Antibody Fv variants against a Paenibacillaceae 2Fe-2S ferredoxin-type domain-containing protein

The surface covered by the antibody Fv consisted mostly of loops, with a few helical residues, and mixed charged and aromatic side chains with exposed backbone. It belonged to a 2Fe-2S ferredoxin-type domain-containing protein from Paenibacillaceae. All structures were computed, and every statement about binding rests on a prediction, not a measurement.

Target sequence: MTIELKGRRVTKEVEPETGMTILELALKHDVDWGFSCSRGTCARCRCLVEEGAEFLSEPNDREWDRLDEEELEEGFRLGCQTAVIGMGPVKVRNKPYF

Starting design: VH: EVQLVQSGAEVKKPGESLKISCKGSGYTFTEFAIGWVRQMPGKGLEWMGDINPQNSLTYYSEKFKVQVTISADKSISTAYLQWSSLKASDTAMYYCARLGDEGGEAYGYWGQGTLVTVSS VL: DIVMTQTPLSLSVTPGQPASISCRSSQSLVKHKGYLMLHWYLQKPGQSPQLLIYEGTNRYEGVPDRFSGSGSGTDFTLKISRVEAEDVGVYYCMQTAQLPYTFGQGTKVEIK

Computed backbone of the complex, before any changes:
């Protein structure tokens, strides 16, 4: 029952905290997650949910504005907009376009 | 009102060290990355890199990666650009910039610039 | 790196006449849902750059509506419908689709 956060060079397994975003968890636990802002208008916080999407919030309007349908279907999310909503195993990695 | 205020002009000799500053005010400093842009005399703009002050995560243009160090002190809302050993080719105007309130990665706020002159 | 090429590099305009500046990228700057990761700046003489147009077509707050941006894929245009004396300076396009971010060489606009 852990969330695996894969940053640029740091990977950590952390306890789920409902209500926190993936970005907030990464910052709390010193995972080197990229971001330029937390407003959902940049892509540095883009991440790929490899496991446990059911324990995360559904894509919001800002994610639909910045990610195309194919990306969302593949499990790409914006880490600053994706909240933990359940207690269960999750694997997610920061994957900016660059 | 968002403002970026840079340290004053510098006249240095080759081989000397230098650290110039960019102080942000009128917003929460840790919410936005600060970028650095070089403009050599009579030339265009060059993106050098940026830093997120929250976690000090930096990205460098490869051209500048070993030339400068970008850092920040979030406790005083200040970003820095630093050389350990200046060269005459470092003579330029240096701008810091912050993302605009709109527009993703576009720079909406700019410092006034710091002129660095390196000559013997 | 994405190379940004501006044309012309210098432009001399009679006041009140239109001006058009082209910016071409070596790779597509289009992101999902058609967002254009291309921005335009003006650097007036002796001043810092200022943002004019973000994401290809959007005027930044306070920018006069005589400025407009357009483009697709790799070809982008900034238009000034009627050039005024205060529009003098160097115009730069900038891409933020890929690190490192890169600028065009600049287009110097002067009044005749």
């Amino acid at each position: 029952m852990t969330i695996e956060l894969k940053g640029r060079r740091v990977t950590k397994e952390v306890e789920p905290e409902t209500g926190m975003t993936i970005l907030e968890l990464a910052l709390k636990h010193d995972v080197d997650w990229g971001f330029s802002c937390s407003r959902g208008t940049c892509a540095r916080c883009r991440c790929l949910v490899e496991e446990g999407a059911e324990f995360l919030s559904e894509p919001n309007d800002r994610e639909w504005d910045r990610l195309d349908e194919e990306e969302l279907e593949e499990g790409f999310r914006l880490g600053c907009q994706t909240a933990v909503i359940g207690m269960g195993p999750v694997k997610v990695r920061n994957k900016p376009y660059f | 009102e968002v403002q970026l205020v840079q340290s004053g002009a510098e006249v240095k000799k080759p081989g000397e060290s230098l650290k110039i500053s960019c102080k942000g005010s009128g917003y929460t400093f840790t919410e936005f990355a600060i970028g650095w842009v070089r403009q050599m005399p009579g030339k265009g703009l060059e993106w050098m890199g940026d830093i997120n002050p929250q976690n000090s995560l930096t990205y460098y243009s490869e051209k500048f990666k070993v030339q400068v160090t970008i850092s920040a002190d979030k406790s005083i809302s200040t970003a820095y650009l630093q050389w350990s050993s200046l060269k005459a080719s470092d003579t330029a105007m240096y701008y810091c910039a912050r993302l605009g309130d709109e527009g993703g990665e576009a720079y909406g706020y700019w410092g006034q610039g710091t002129l660095v002159t390196v000559s013997s | 790196d994405i190379v940004m090429t501006q044309t012309p590099l210098s432009l001399s305009v009679t006041p009140g006449q239109p001006a058009s500046i082209s910016c071409r990228s070596s790779q597509s700057l289009v992101k999902h849902k058609g967002y254009l990761m291309l921005h335009w700046y003006l650097q007036k003489p002796g001043q810092s750059p200022q943002l004019l147009i973000y994401e290809g077509t959007n005027r930044y707050e306070g920018v006069p509506d005589r400025f407009s941006g357009s483009g697709s894929g790799t070809d982008f245009t900034l238009k000034i419908s009627r050039v005024e004396a205060e529009d003098v300076g160097v115009y730069y396009c900038m891409q933020t689709a890929q690190l490192p971010y890169t600028f065009g060489q600049g287009t110097k606009v002067e009044i005749k």

Numbering is sequential along each chain and follows no antibody scheme. Binder residues carry the prefix VH or VL, and unprefixed residues belong to the target. Each design was made from and compared with the working design, the best up to that point.

VL K31R changed a CDR-L1 lysine that only grazed Y97. Predicted binding was improved, and this became the working design. The arginine lay against Y97, probably because its flat guanidinium group suits an aromatic ring.

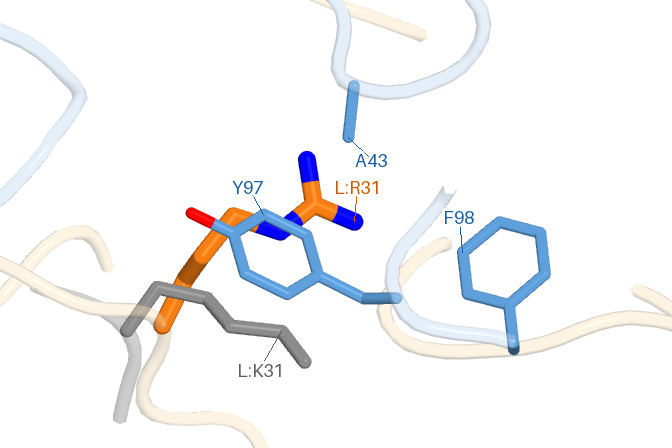
VL K31R beside A43, Y97 and F98, with the old side chain in gray, the new one in orange and target residues in blue. In every panel, a dashed line is a polar contact in that particular model; the text follows the consensus of the predictions, so the two can differ.

VH N52D was combined with VL Y35R. The asparagine had touched F35 and hydrogen-bonded to its backbone, while the tyrosine had rested on D65 and R66 and bonded to the D65 backbone. The pair was strongly disfavored by the calculation. The Fv could not be placed reliably, so there were no contacts to show which change was responsible.

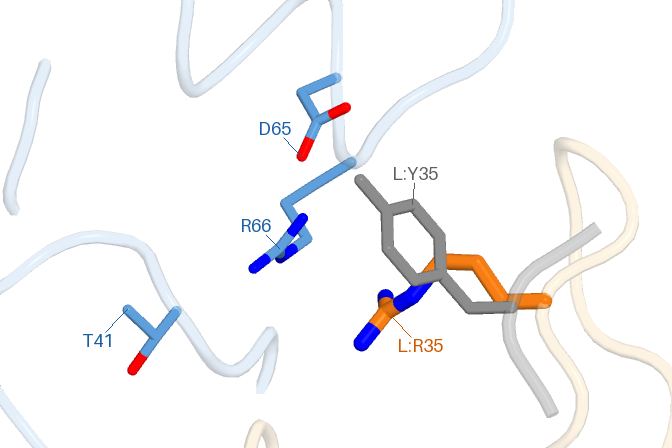
VL Y35R with target residues T41, D65 and R66.

VH Q54M and VH Y59E replaced a CDR-H2 glutamine lying against L27 and F35 and a tyrosine that touched R44 and hydrogen-bonded to R8. Predicted binding was essentially unchanged, and neither was kept. Methionine covered the same residues as glutamine, and glutamate formed a salt bridge with R8, apparently an even exchange.

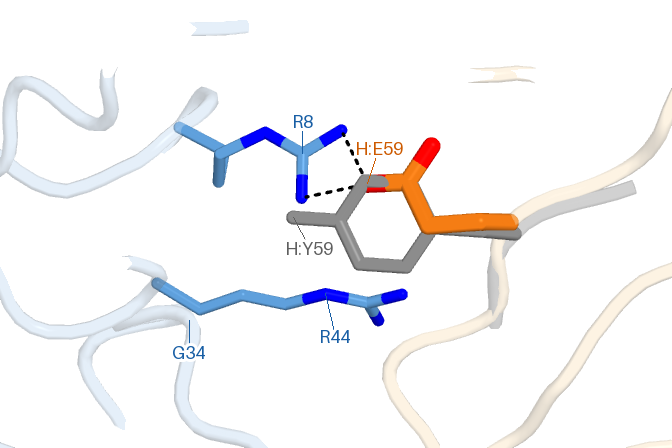
VH Y59E with R8, G34 and R44.

VL A97Y enlarged a CDR-L3 alanine that scarcely reached F98. The calculation showed no real preference, and the working design stood. Tyrosine made equally little contact, suggesting that its ring added little to the interface.

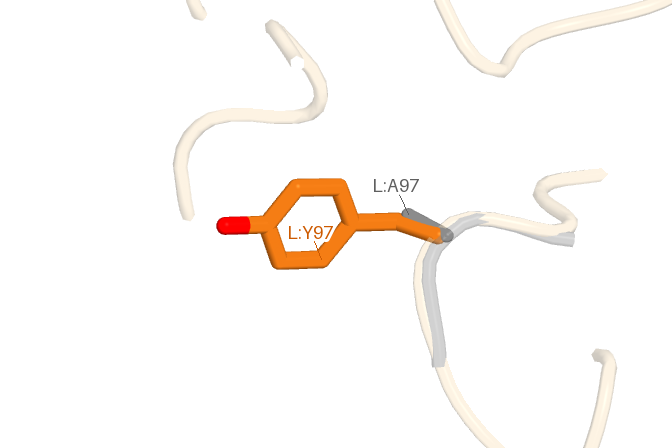
VL A97Y, with no target residue near enough to be drawn.

VH L57K and VH L99F altered a CDR-H2 leucine in marginal contact with R8 and D32 to G34, and a CDR-H3 leucine seated on S36 and C37. Together they were predicted to impair binding severely. No dependable model of the complex emerged, leaving the cause unresolved.

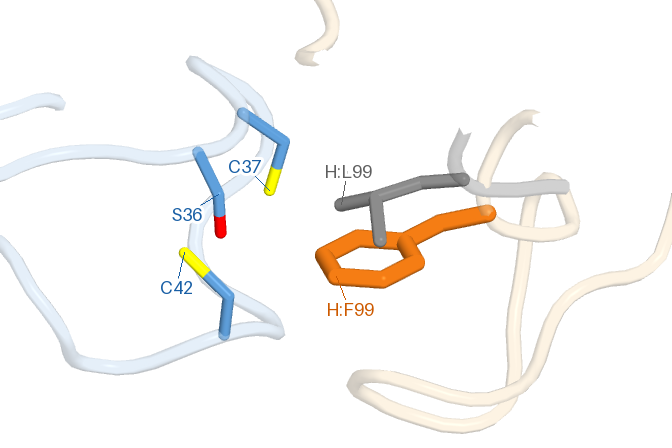
VH L99F beside S36, C37 and C42.

VH N55Y replaced a CDR-H2 asparagine that touched L27 and hydrogen-bonded to the W33 backbone. The change was expected to reduce affinity. Tyrosine spread over L27, D30, V31 and D32 and bonded to the V31 backbone instead. The wider contact apparently did not compensate for losing the bond to W33.

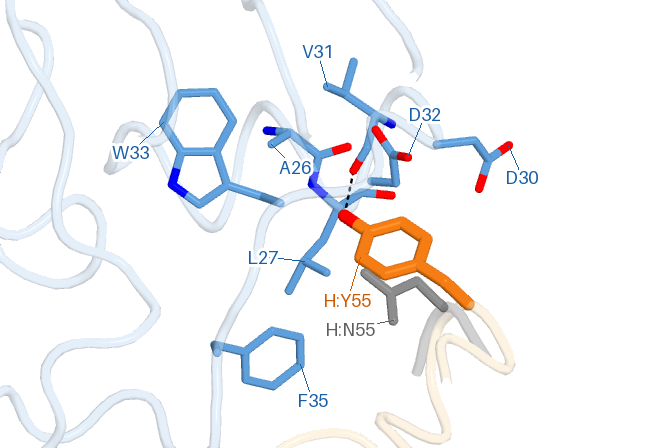
VH N55Y among L27, D30, V31, D32 and W33.

VL A97Y, at the fringe of F98, was next paired with VL Y101F, which removed the hydroxyl from a CDR-L3 tyrosine hydrogen-bonded to R44. The calculation favored this design, and both changes were carried forward. VL F101 settled against F98, and VH E105 regained a salt bridge with R44 that had lapsed with VL K31R. Since VL A97Y alone had been neutral, the gain probably came from the phenylalanine, which may have left R44 freer to pair with the glutamate.

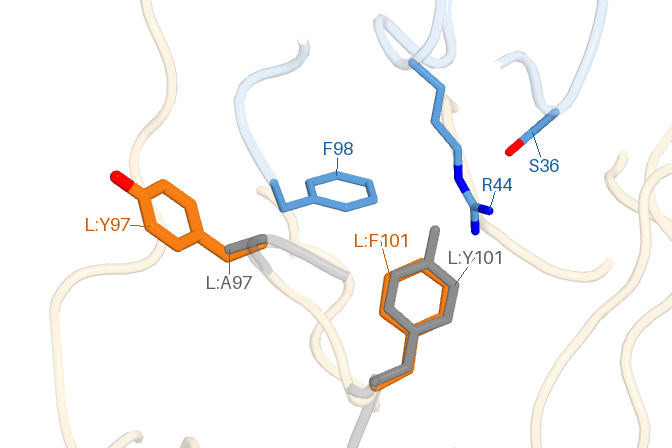
VL Y101F and VL A97Y with S36, R44 and F98.

VH N52D was then made alone, at the CDR-H2 asparagine bonded to the F35 backbone. Predicted binding was reduced. Aspartate still touched F35 but lost the hydrogen bond, plausibly because a carboxylate cannot donate one to a backbone carbonyl as an amide can.

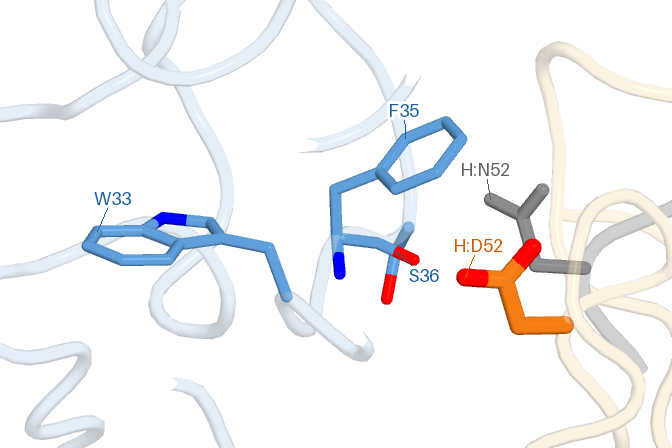
VH N52D beside W33, F35 and S36.

VH D50L and VH E102P removed acidic side chains that formed salt bridges with R44 and R62, respectively. This design was predicted to weaken binding greatly. Its position on the target was uncertain, so lost charge pairing was only a possible explanation, and neither change could be singled out.

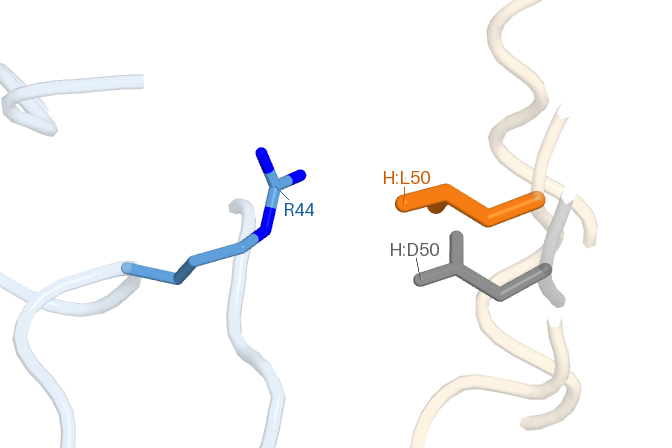
VH D50L with target residue R44.

VH Y59W exchanged a tyrosine that by now only brushed R8 and R44. It left predicted binding about the same and was not adopted. Tryptophan lay against both arginines, so added contact here seemed to matter little.

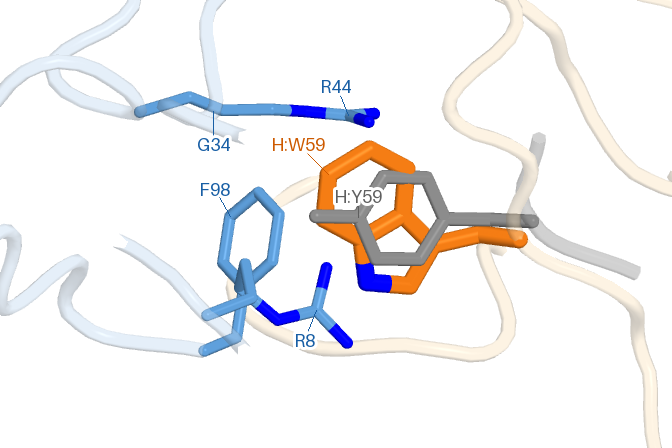
VH Y59W with R8, G34, R44 and F98.

VH L99Y replaced the leucine resting on S36 and was disfavored by the calculation. Tyrosine still touched S36, and the contacts offered no clear explanation. An aromatic ring may be too bulky here, which would also fit the earlier design containing VH L99F.

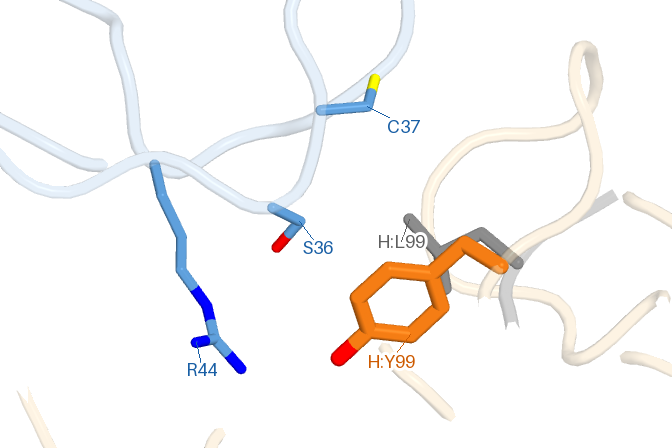
VH L99Y beside S36, C37 and R44.

VH D50Q put a neutral amide in place of the CDR-H2 aspartate paired with R44. Expected affinity fell. Glutamine hydrogen-bonded to S36, but the salt bridge was gone, suggesting that this position needed negative charge and that polarity alone was insufficient.

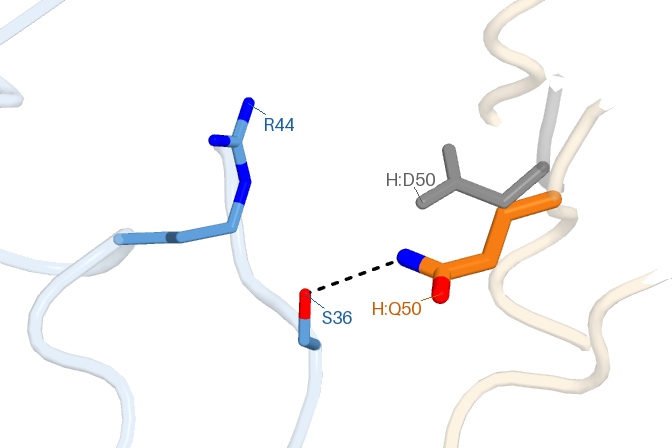
VH D50Q with S36 and R44.

VH E31S and VH N55D changed a CDR-H1 glutamate that bonded to S38 and paired with R39, and the asparagine that met L27 and the W33 backbone. The combination was predicted to impair binding. Both new residues made only faint contact with the target, and either loss could have accounted for the result.

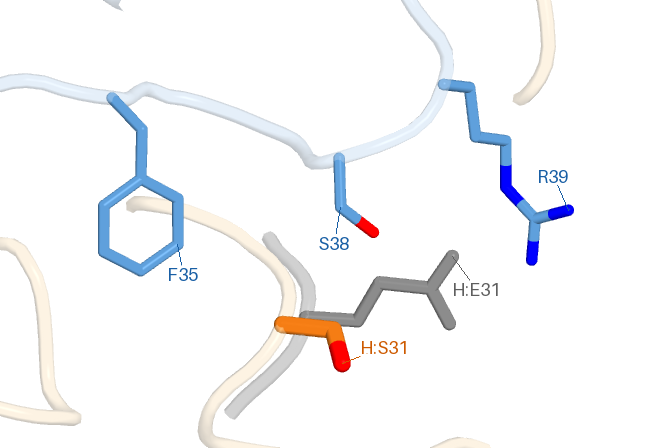
VH E31S with F35, S38 and R39.

VH F32Y added a hydroxyl to a CDR-H1 ring lying against C37 and R39. Predicted binding hardly moved, and phenylalanine was retained. Tyrosine kept the C37 contact, while R39 lost its salt bridge with VH E31 and gained hydrogen bonds to the CDR-H3 backbone, shifts that may have offset each other.

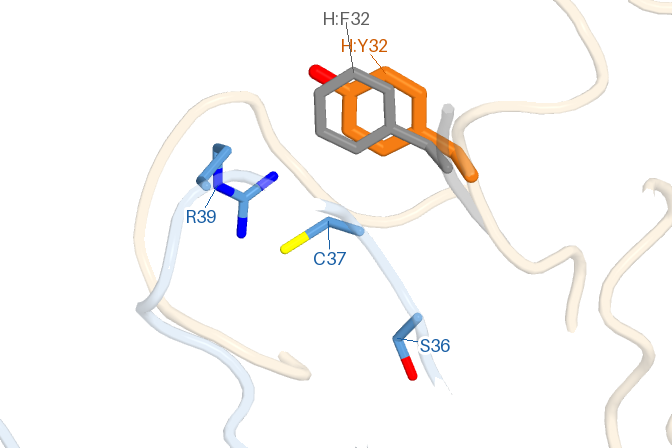
VH F32Y beside S36, C37 and R39.

VH E105D shortened the CDR-H3 glutamate that hydrogen-bonded to S36 and formed a salt bridge with R44. This was predicted to weaken binding. Aspartate made neither interaction despite carrying the same charge, which pointed to a need for the longer reach of glutamate.

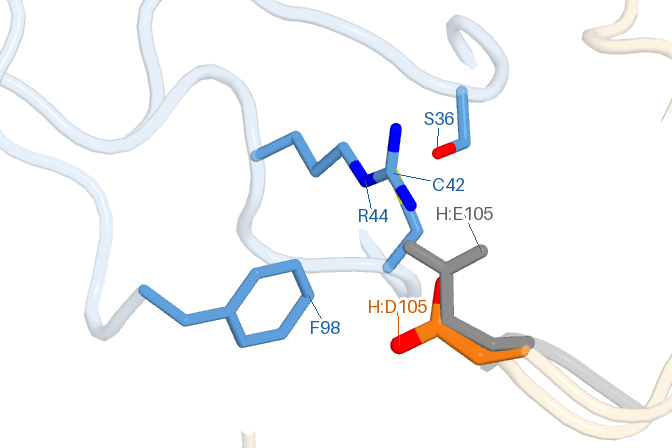
VH E105D with S36, C42, R44 and F98.

VL H32P and VL Y35Q were made together in CDR-L1. The histidine had bonded to D68 and also touched E71 and Y97, and the tyrosine had covered D65 and R66 while bonding to the D65 backbone. Predicted binding was greatly improved, and the pair entered the working design. Proline kept the same neighbors without the hydrogen bond, and glutamine preserved the backbone bond and the R66 contact. Elsewhere, VH D101 gained a salt bridge with R39. Proline may have stiffened the loop, or glutamine may have suited the charged helix better, but their contributions were not separated.

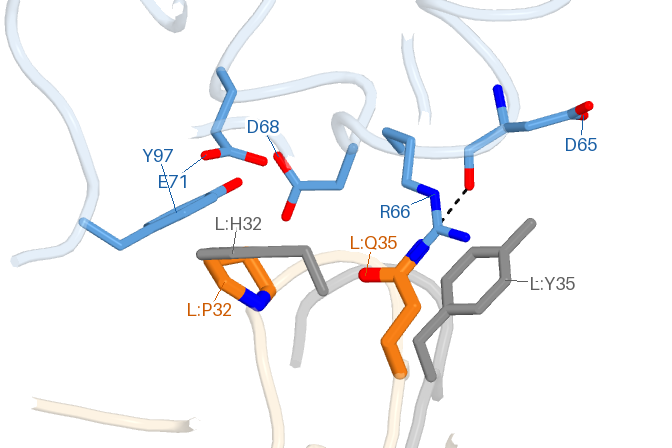
VL H32P and VL Y35Q with D65, R66, D68, E71 and Y97.

VH D50Y and VH E105D altered the acidic residues paired with R44, of which the glutamate also met S36 and F98. They were expected to reduce affinity sharply and were not kept. Tyrosine hardly reached R44, while aspartate held a salt bridge to it but lost S36 and F98. The shorter acid could thus reach R44 in this setting, though it apparently could not reproduce the full role of glutamate.

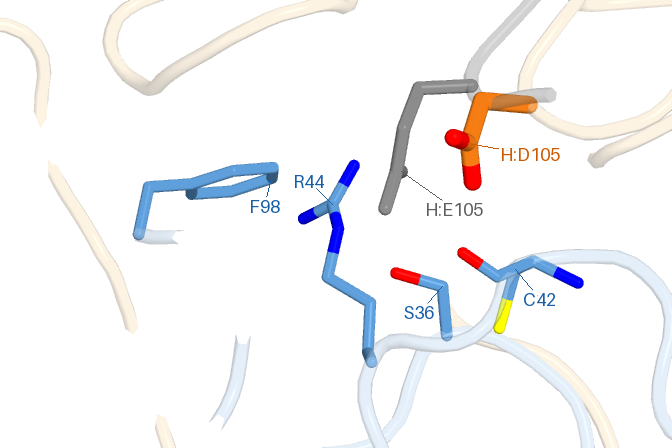
VH E105D beside S36, C42, R44 and F98.

The best design overall carried VL K31R, VL H32P, VL Y35Q, VL A97Y and VL Y101F, with VH unaltered. Its complex was modelled with confidence, and its predicted binding was far stronger than that of the starting design.

Final design: VH: EVQLVQSGAEVKKPGESLKISCKGSGYTFTEFAIGWVRQMPGKGLEWMGDINPQNSLTYYSEKFKVQVTISADKSISTAYLQWSSLKASDTAMYYCARLGDEGGEAYGYWGQGTLVTVSS VL: DIVMTQTPLSLSVTPGQPASISCRSSQSLVRPKGQLMLHWYLQKPGQSPQLLIYEGTNRYEGVPDRFSGSGSGTDFTLKISRVEAEDVGVYYCMQTYQLPFTFGQGTKVEIK

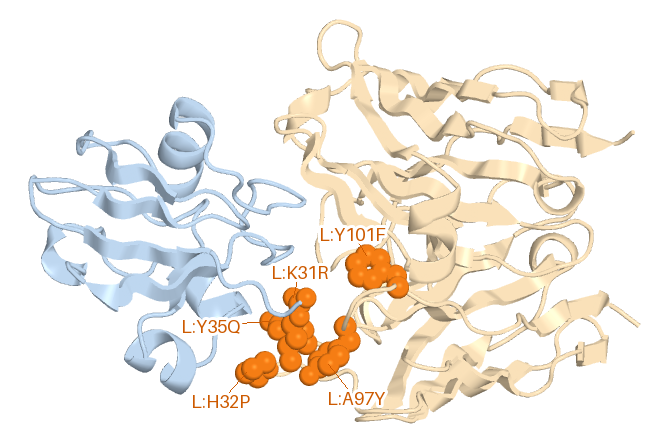
The whole final complex, with the target in pale blue, the binder in pale orange and side chains that differ from the start as orange spheres.

Taken together, the predictions favored acidic partners for R44, with aspartate at VH 50 and the longer glutamate at VH 105. They favored asparagines at VH 52 and VH 55 for bonding to the backbone of F35 and W33, and leucine at VH 99 against S36. The aromatic residues Y97 and F98 were best met by arginine at VL 31 and phenylalanine at VL 101, and the stretch from D65 to E71 by proline at VL 32 together with glutamine at VL 35. VH 32, VH 54, VH 59 and VL 97 tolerated the replacements tried, without evident benefit. The predictions disfavored removing or shortening the acids around R44, giving up the asparagine bonds to the target backbone, and placing aromatic bulk at VH 55 or VH 99.